Engineer: The target is a bacterial DUF4911 domain-containing protein: MFYNEYAMIIYVKLKDPSNTVYFQSIIGTYSHLAWTRTEDAKEGLIKIISTNERVDEVKELLRNLKDEIEFEEVKI

The starting design is an antibody Fv: VH: EVKLQESGPSLVKPSQTLSLTCSVTGDSIRRYGISWIRQFPGNRLEYMGFVLYGGLTNYNPSLKSRISITRDTSKNQYYLDLNSVTTEDTAVYYCANFPMFYWGQGTTVTVSS VL: DIELTQSPATLSVTPGNSVSISCRASQSINQGNDIDLLFWYQQKSHESPRLLIKYATTLQSGIPSRFSGSGSGTDFTLSINSVETEDLAVYFCQQIYDGGFTFGGGTKLEIK

Structure prediction before any mutation:
Amino acid sequence: MFYNEYAMIIYVKLKDPSNTVYFQSIIGTYSHLAWTRTEDAKEGLIKIISTNERVDEVKELLRNLKDEIEFEEVKI
Amino acid sequence: EVKLQESGPSLVKPSQTLSLTCSVTGDSIRRYGISWIRQFPGNRLEYMGFVLYGGLTNYNPSLKSRISITRDTSKNQYYLDLNSVTTEDTAVYYCANFPMFYWGQGTTVTVSS
Amino acid sequence: DIELTQSPATLSVTPGNSVSISCRASQSINQGNDIDLLFWYQQKSHESPRLLIKYATTLQSGIPSRFSGSGSGTDFTLSINSVETEDLAVYFCQQIYDGGFTFGGGTKLEIK
């Protein structure tokens, strides 16, 4: 029995781009779930990198973060 | 300006639950996450965990079996429960907004028979 | 847990001179290209810690410009230029990259 792990990418756009570092720092405290990169600091575009095994936990984290920071998931 | 104030008992007996409250005032519109940190005799600091405004928690793995951090956003109060305390839990306990820009003044808790 | 090693444990300095305090992480604490999750605090006697530097290099609002932070990845430095007598304190680094969010052991700055 073996697992197929592959990357799962989520893009988010922050309503206020000045929150990019704060957003990334929160995700960083869950570094076992995901890693992030700011793709466009002026637009507040952040790439979230997870795996097929962890992406549902990342989505739950993002749902809880909506009460903290205004953002929306976007398609690239 | 945000202000944070810890409150609770100063003396707890071994095996009991330590329960503390962090009250946040000054800017009730701001949505804060709250961290709990403790400082042992001899100055060593230990991060205990946080709760975000929406209820998401993250705990120090060394405490995960004994700790609960909760909040009541209608009261702007955040709570720390630490179960099954021993004398090694004697410390000054702080709350701070997450990640830790503003700290409360701290409250000293002694665990002793 | 990520260990943070501060050095030296104690510094003694004459006012007007400059000092540097080192914090070394046991592994990288970078959460992206330019974000090091490293914080510096000052704690004076009988006070709670006060944030000086966030994200390794960004000076917190209201902190004197004689304080600065540098470094990346695993090696970080707090610098205090032209030390003043009010800078008598213990200084701590902290990381928030993993669930332990560990602190350095502290550096006591003494004024001669």
């Amino acid at each position: 029995m073996f697992y197929n792990e592959y990357a799962m990418i989520i893009y988010v756009k922050l309503k206020d781009p000045s929150n990019t570092v704060y957003f990334q720092s929160i995700i960083g405290t869950y570094s076992h779930l995901a890693w992030t990169r700011t793709e466009d600091a002026k637009e507040g575009l952040i790439k979230i990198i997870s795996t097929n095994e962890r992406v549902d936990e990342v989505k739950e984290l993002l749902r809880n973060l909506k009460d903290e920071i205004e953002f929306e998931e976007v398609k690239i | 300006e945000v202000k944070l104030q810890e409150s609770g008992p100063s003396l707890v007996k071994p095996s009991q639950t330590l329960s503390l409250t962090c009250s946040v005032t000054g800017d009730s519109i701001r949505r804060y996450g709250i961290s709990w940190i403790r400082q042992f005799p001899g100055n060593r600091l230990e991060y205990m965990g946080f709760v975000l405004y929406g209820g998401l928690t993250n705990y120090n793995p060394s405490l995960k079996s004994r700790i609960s951090i909760t909040r009541d956003t209608s009261k702007n109060q955040y709570y720390l429960d630490l179960n099954s305390v021993t004398t090694e839990d004697t410390a000054v306990y702080y709350c701070a907004n997450f990640p830790m820009f503003y700290w409360g003044q701290g409250t000293t808790v002694t665990v002793s028979s | 847990d990520i260990e943070l090693t501060q050095s030296p444990a104690t510094l003694s300095v004459t006012p007007g001179n400059s000092v540097s305090i080192s914090c070394r992480a046991s592994q990288s604490i970078n959460q992206g290209n330019d974000i090091d999750l490293l914080f510096w605090y000052q704690q004076k006697s009988h006070e709670s810690p006060r944030l000086l530097i966030k994200y390794a290099t960004t000076l917190q609002s209201g902190i004197p410009s004689r304080f600065s932070g540098s470094g990346s990845g695993t090696d970080f430095t707090l610098s205090i230029n032209s030390v003043e007598t009010e800078d008598l304190a213990v200084y701590f680094c902290q990381q928030i990259y993993d669930g332990g969010f560990t602190f350095g052991g502290g550096t006591k700055l003494e004024i001669k």

How does it sit?

Analyst: The structures and binding outcomes here all come from computation, not experiment. Numbering runs sequentially along each chain.

In CDR-H2, heavy-chain Phe50, Leu56 and Asn58 gather around target Tyr30, with Leu56 also reaching target Leu61 and Asn64. Heavy-chain Phe98, in CDR-H3, lies against a target helix at Tyr22, Ile26 and Thr29. Light-chain CDR-L1 spans target Val21, Gln24, Thr36 and Arg37, CDR-L2 meets Val21 and Ser25, and CDR-L3 meets Thr29 and Ser31. Each variant is compared with the template, the best design so far.

Engineer: Before I order heavy-chain F50E+L56R, does it hurt binding?

Analyst: Yes, predicted binding suffers badly. The old side chains flank target Tyr30, and the variant has no reliable placement. Two charges probably suit this largely hydrophobic patch poorly, though neither change is isolated.

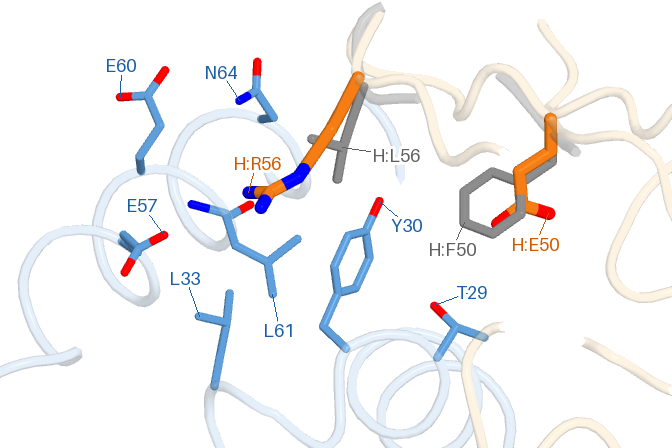
Heavy-chain F50E+L56R near target Thr29, Tyr30 and Leu61, with old side chains gray, new ones orange and target residues blue. Each close-up shows one of several predicted models, with close polar atoms joined by dashes; the text goes by what most predictions agree on, which may be fewer bonds.

Engineer: What is the expected effect of heavy-chain N58G with light-chain G32K+I96T?

Analyst: It is expected to diminish binding. Heavy-chain Gly58 gives up hydrogen bonds to target Thr29 and contact with Tyr30. Light-chain Lys32 gains contact with target Trp35 and a backbone hydrogen bond to Arg37, while light-chain position 96 stays peripheral. Losing the asparagine may outweigh those gains.

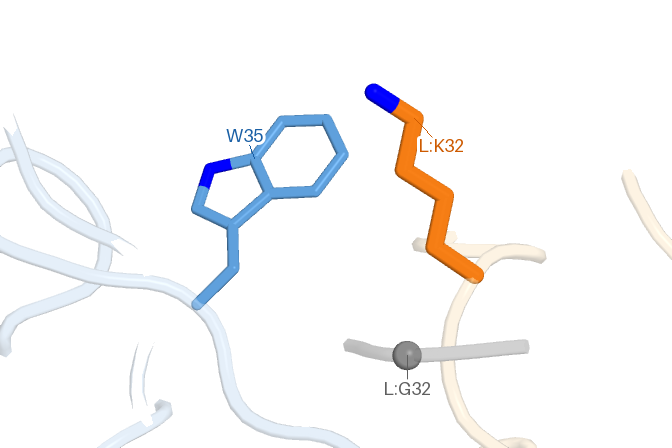
Light-chain G32K beside target Trp35.

Engineer: Is light-chain G32Q+G99H neutral as far as binding goes?

Analyst: No, it is predicted to be beneficial, and it becomes the template. In CDR-L1, Gly32 only grazes the target, whereas Gln32 rests against target Trp35 and hydrogen-bonds through its backbone to Arg37. In CDR-L3, His99 adds contact with target His32. Light-chain Asp34 also gains a hydrogen bond to target Gln24. Both new side chains plausibly fill space the glycines leave empty.

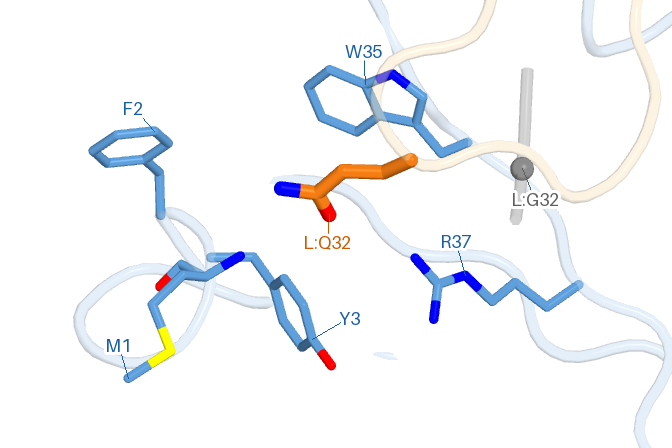
Light-chain G32Q near target Trp35 and Arg37.

Engineer: Is the light-chain D34N+Y97W variant worth pursuing?

Analyst: No, it is predicted to bind far worse. Asp34, in CDR-L1, hydrogen-bonds to target Gln24, Thr36 and Thr38 and lies against Arg37, but asparagine holds none of these steadily. Light-chain Trp97 keeps the tyrosine's contact with target Ser31. That points toward the loss of aspartate, whose charge may suit the neighboring arginine.

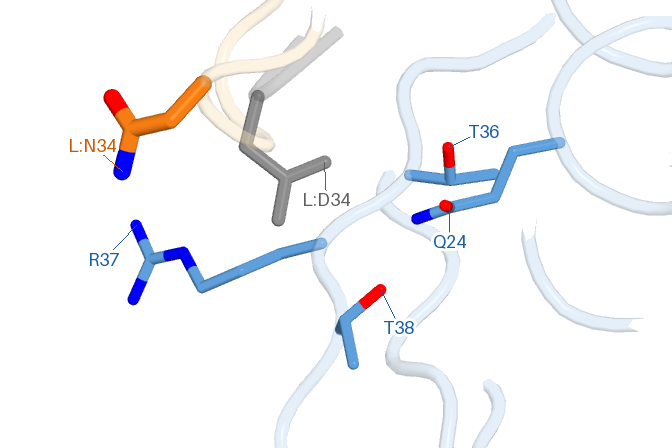
Light-chain D34N with target Gln24, Thr36, Arg37 and Thr38.

Engineer: Can I order heavy-chain G54Y with light-chain Q32W+D34E without worrying about losing binding?

Analyst: No, binding is expected to drop sharply. In the template, heavy-chain Gly54 makes a backbone hydrogen bond to target Glu68, and the two light-chain residues engage target Trp35 through Thr38. No dependable complex emerges for the variant. All three replacements are larger, so crowding is possible.

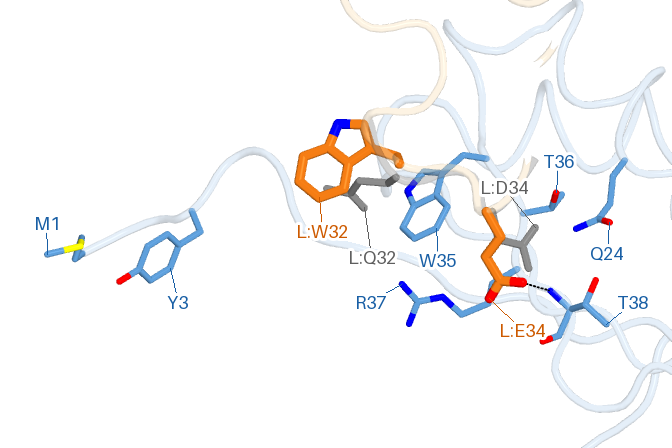
Light-chain Q32W+D34E near target Gln24, Trp35 and Arg37.

Engineer: Does heavy-chain Y32L+G54S hold the target more firmly than the template does?

Analyst: No, much less firmly, by prediction. Tyr32, in CDR-H1, only skims target Tyr22 and Glu68, while Gly54 bonds to that glutamate. The new contacts are uncertain. Even serine might disturb a turn that needs glycine's flexibility, but losing the tyrosine could matter too.

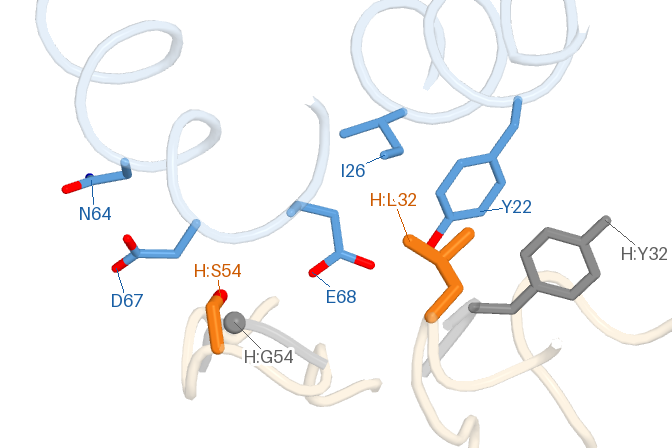
Heavy-chain Y32L+G54S near target Tyr22 and Glu68.

Engineer: Before heavy-chain L52H+Y53I goes on the order sheet, does it hurt binding?

Analyst: Yes, modelled binding suffers greatly. In CDR-H2, Leu52 touches target Ile26 and Glu68, and the Tyr53 backbone bonds to the same glutamate. The variant cannot be placed with confidence. Polar histidine may fit poorly against the target isoleucine, or branched Ile53 may strain the loop.

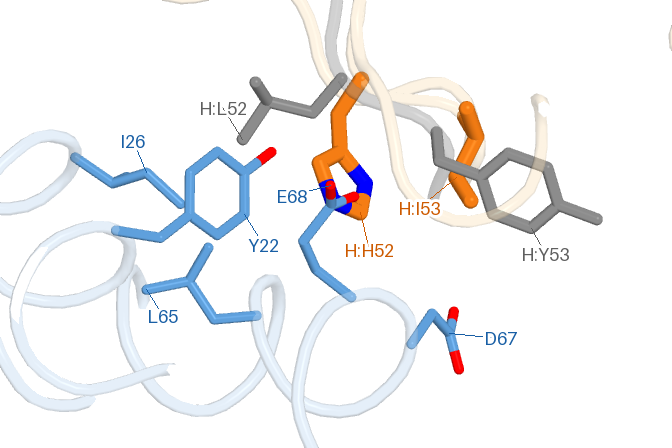
Heavy-chain L52H+Y53I near target Ile26, Leu65 and Glu68.

Engineer: What should I expect from heavy-chain Y32L+F98M with light-chain N33D?

Analyst: Binding is expected to diminish steeply. Heavy-chain Phe98 covers the target helix, heavy-chain Tyr32 sits at its edge, and light-chain Asn33 meets target Trp35 and the Thr36 backbone. Flexible methionine may replace a flat ring poorly, but without a trustworthy pose the contacts cannot single out a cause.

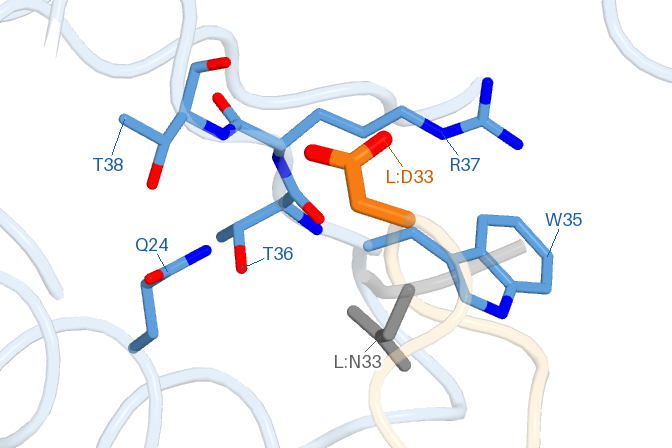
Light-chain N33D near target Trp35, Thr36 and Arg37.

Engineer: Is light-chain L37P+Y55W a neutral pair?

Analyst: No, it is predicted to be highly detrimental. Leu37 contacts target Ser25 and Gly28, while Tyr55 touches target Val21 and hydrogen-bonds to Ser25. The variant's arrangement is unresolved. Proline could distort CDR-L1, and tryptophan adds bulk to CDR-L2 while removing a hydroxyl.

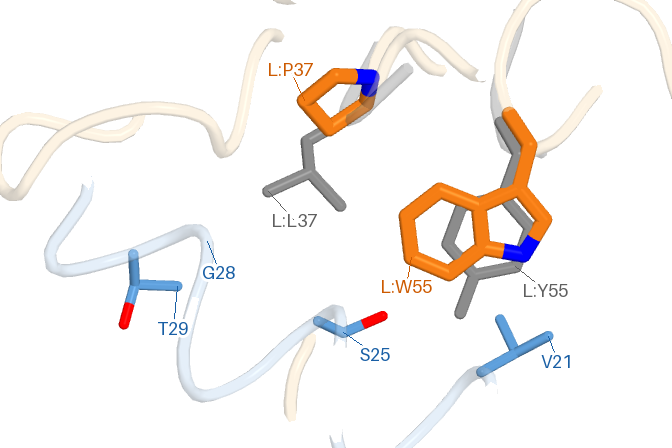
Light-chain L37P+Y55W near target Val21, Ser25 and Gly28.

Engineer: Is heavy-chain G54L+T57I worth pursuing for binding?

Analyst: No, its computed binding is far worse. Gly54 bonds to target Glu68, and Thr57 only brushes target Tyr30. Neither replacement can be located reliably. The result again suggests that this CDR-H2 turn has little tolerance for a side chain at 54.

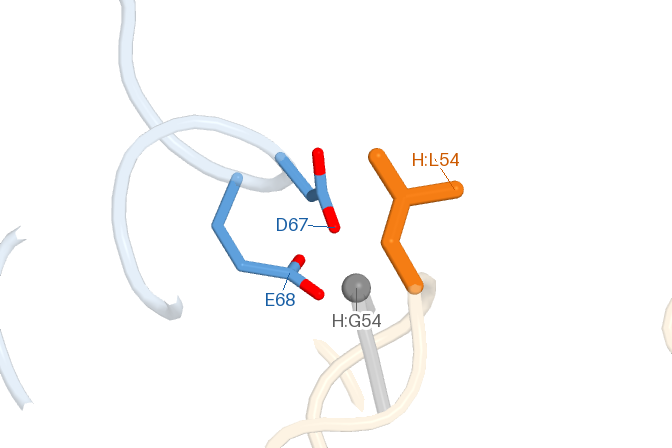
Heavy-chain G54L beside target Asp67 and Glu68.

Engineer: Can I safely order heavy-chain G54W with light-chain D98L?

Analyst: No, predicted binding falls a long way. Tryptophan puts a large ring at the glycine beside target Glu68, and leucine removes the CDR-L3 carboxylate of a residue that hydrogen-bonds to target His32. Either could be responsible, and there is no convincing pose to separate them.

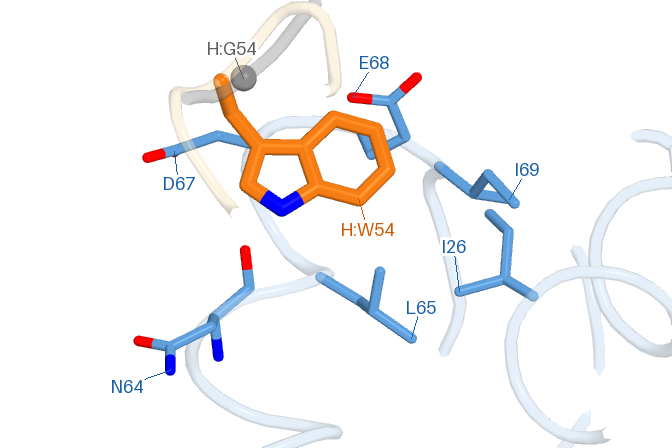
Heavy-chain G54W near target Asn64, Asp67 and Glu68.

Engineer: I'm curious whether heavy-chain N58S with light-chain D34N grips the target more firmly.

Analyst: No, far less firmly in the prediction. Heavy-chain Asn58 leans on target Tyr30, and light-chain Asp34 ties target Gln24 to the stretch around Arg37. The new contacts cannot be read with confidence, but shortening one side chain and neutralizing the other may loosen both patches.

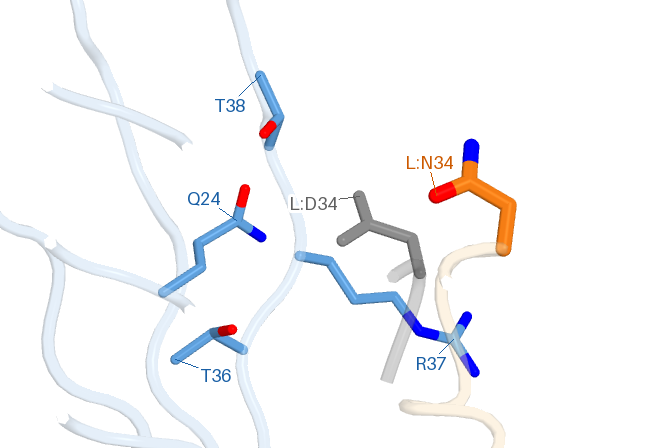
Light-chain D34N near target Gln24, Arg37 and Thr38.

Engineer: Before I order heavy-chain G33A+P99L, does it hurt binding?

Analyst: No, it is predicted to help, and both changes join the template. In CDR-H3, Pro99 only skims target Ser25, whereas Leu99 lies against target Tyr22, a reasonable match of aliphatic chain and aromatic ring. Ala33, in CDR-H1, stays marginal. CDR-H2 also adjusts: heavy-chain Leu52 reaches target Leu65, and heavy-chain Gly55 bonds to target Asn64, while Gly54 loses its bond to target Glu68. The benefit belongs to the pair.

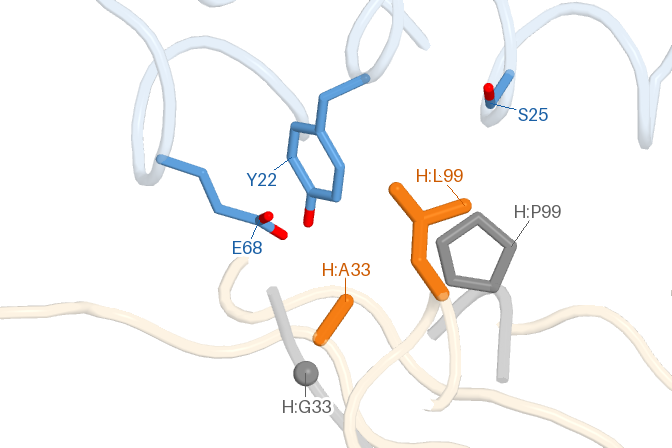
Heavy-chain G33A+P99L with target Tyr22, Ser25 and Glu68.

Engineer: What is the expected effect of light-chain Q31L+D98G?

Analyst: It is expected to diminish binding. Leu31 gains contact with target Val21 and Gln24, where Gln31 has no stable partner. However, Asp98 in this template hydrogen-bonds to the side chains and backbone of target Ser31 and His32, and glycine loses all of that. The polar loss seems to dominate.

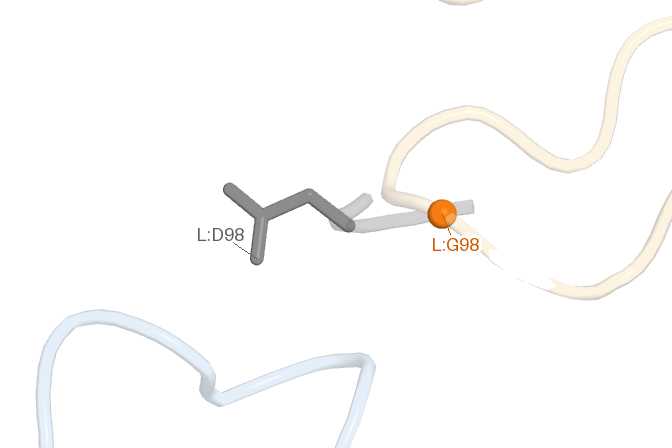
Light-chain D98G, with no target residue close enough to draw.

Engineer: Is light-chain Y55F+G100L neutral for binding?

Analyst: No, it is modelled as severely detrimental. Phe55 keeps the contact with target Val21, and Leu100 loses only the glycine's faint touch on target Thr29, so local contacts explain little. Farther away, the heavy chain loses contacts with target Tyr30 and Leu65, which may reflect a shift in how the Fv sits.

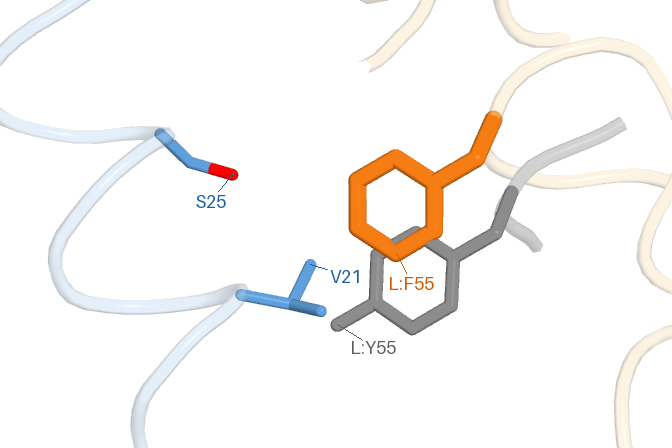
Light-chain Y55F beside target Val21 and Ser25.

Engineer: Is heavy-chain L56G with light-chain D98L worth pursuing?

Analyst: No, it is predicted to bind much worse. Heavy-chain Leu56 nestles among target Tyr30, Leu61 and Asn64, while glycine hardly reaches Tyr30. Light-chain Leu98 still touches target Ser31 but lacks the aspartate's hydrogen bonds. A hydrophobic anchor and a polar one appear to go together.

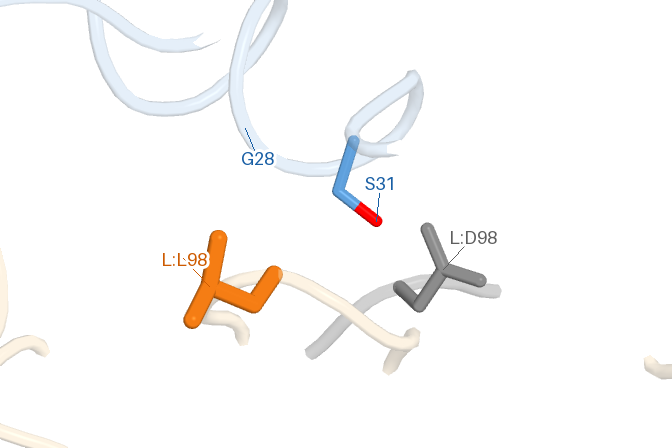
Light-chain D98L near target Gly28 and Ser31.

Engineer: Can I order heavy-chain L52V with light-chain D98Y without losing binding?

Analyst: No, a large drop is expected. The shorter heavy-chain Val52 keeps target Leu65 but loses Ile26. Light-chain Tyr98 rests on target Ser31 without the hydrogen bonds to it or His32, suggesting that bulk cannot stand in for the carboxylate.

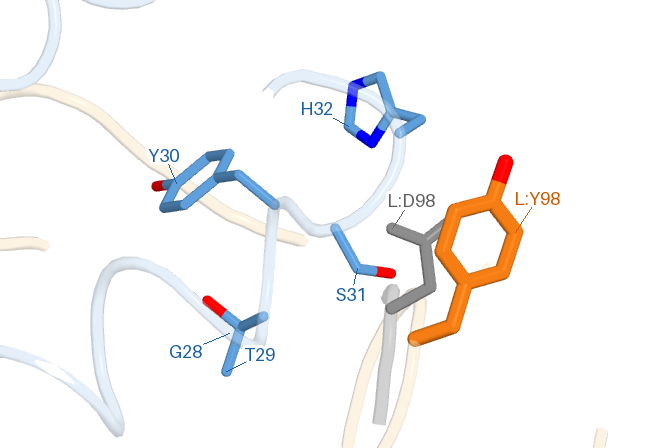
Light-chain D98Y near target Ser31 and His32.

Engineer: Does light-chain Q31L+G100P+F101L leave the target bound more firmly than the template does?

Analyst: Yes, more firmly by prediction, and these changes are kept. Leu31 again replaces an unengaged glutamine and meets target Val21 and Gln24, this time with light-chain Asp98 retained. Light-chain Gln32 shifts from target Trp35 toward Arg37 and Thr38. In CDR-L3, Pro100 loses a faint touch on target Thr29 and Leu101 gains one, so any contribution from them may come through loop shape. No single change can take the credit.

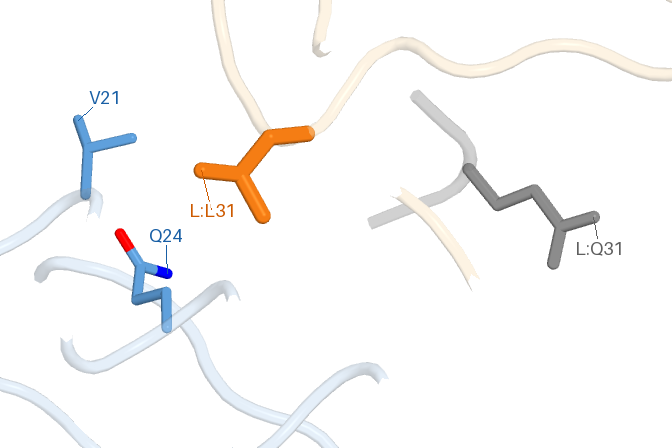
Light-chain Q31L beside target Val21 and Gln24.

Engineer: Which design is best overall?

Analyst: The one carrying heavy-chain G33A+P99L and light-chain Q31L+G32Q+G99H+G100P+F101L. It is predicted to bind far better than the start, with a confidently modelled interface. Its sequence is: VH: EVKLQESGPSLVKPSQTLSLTCSVTGDSIRRYAISWIRQFPGNRLEYMGFVLYGGLTNYNPSLKSRISITRDTSKNQYYLDLNSVTTEDTAVYYCANFLMFYWGQGTTVTVSS VL: DIELTQSPATLSVTPGNSVSISCRASQSINLQNDIDLLFWYQQKSHESPRLLIKYATTLQSGIPSRFSGSGSGTDFTLSINSVETEDLAVYFCQQIYDHPLTFGGGTKLEIK

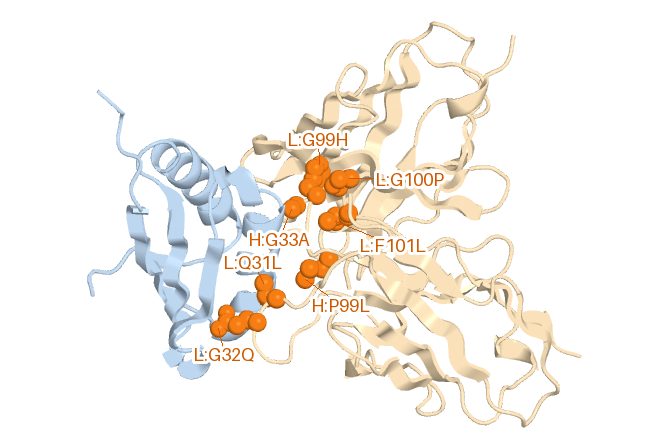
The final complex, with the target pale blue, the binder pale orange and side chains that differ from the start as orange spheres.

Engineer: What does this target want from a binder?

Analyst: The predictions favor a hydrophobic center supplied by the heavy chain. Its Phe50, Leu52 and Leu56 cover target Ile26, Tyr30, Leu61 and Leu65, and its Phe98 and Leu99 meet the helix around target Tyr22. Heavy-chain Asn58 adds hydrogen bonds to target Thr29, and the CDR-H2 backbone bonds to target Tyr30, Asn64 and Glu68.

On the light chain, they favor leucine at 31 against target Val21, glutamine at 32 along target Arg37 and Thr38, aspartate at 98 bonding to target Ser31, and histidine at 99 near target Thr29. The predicted gains all come from changing residues that had little or no contact.

They disfavor charging or shrinking the heavy-chain hydrophobic anchors, adding a side chain at heavy-chain Gly54, and replacing light-chain Asp98 or Asp34, although Asp34 is not among the final contacts. Every variant combines changes, so each of these preferences is an inference.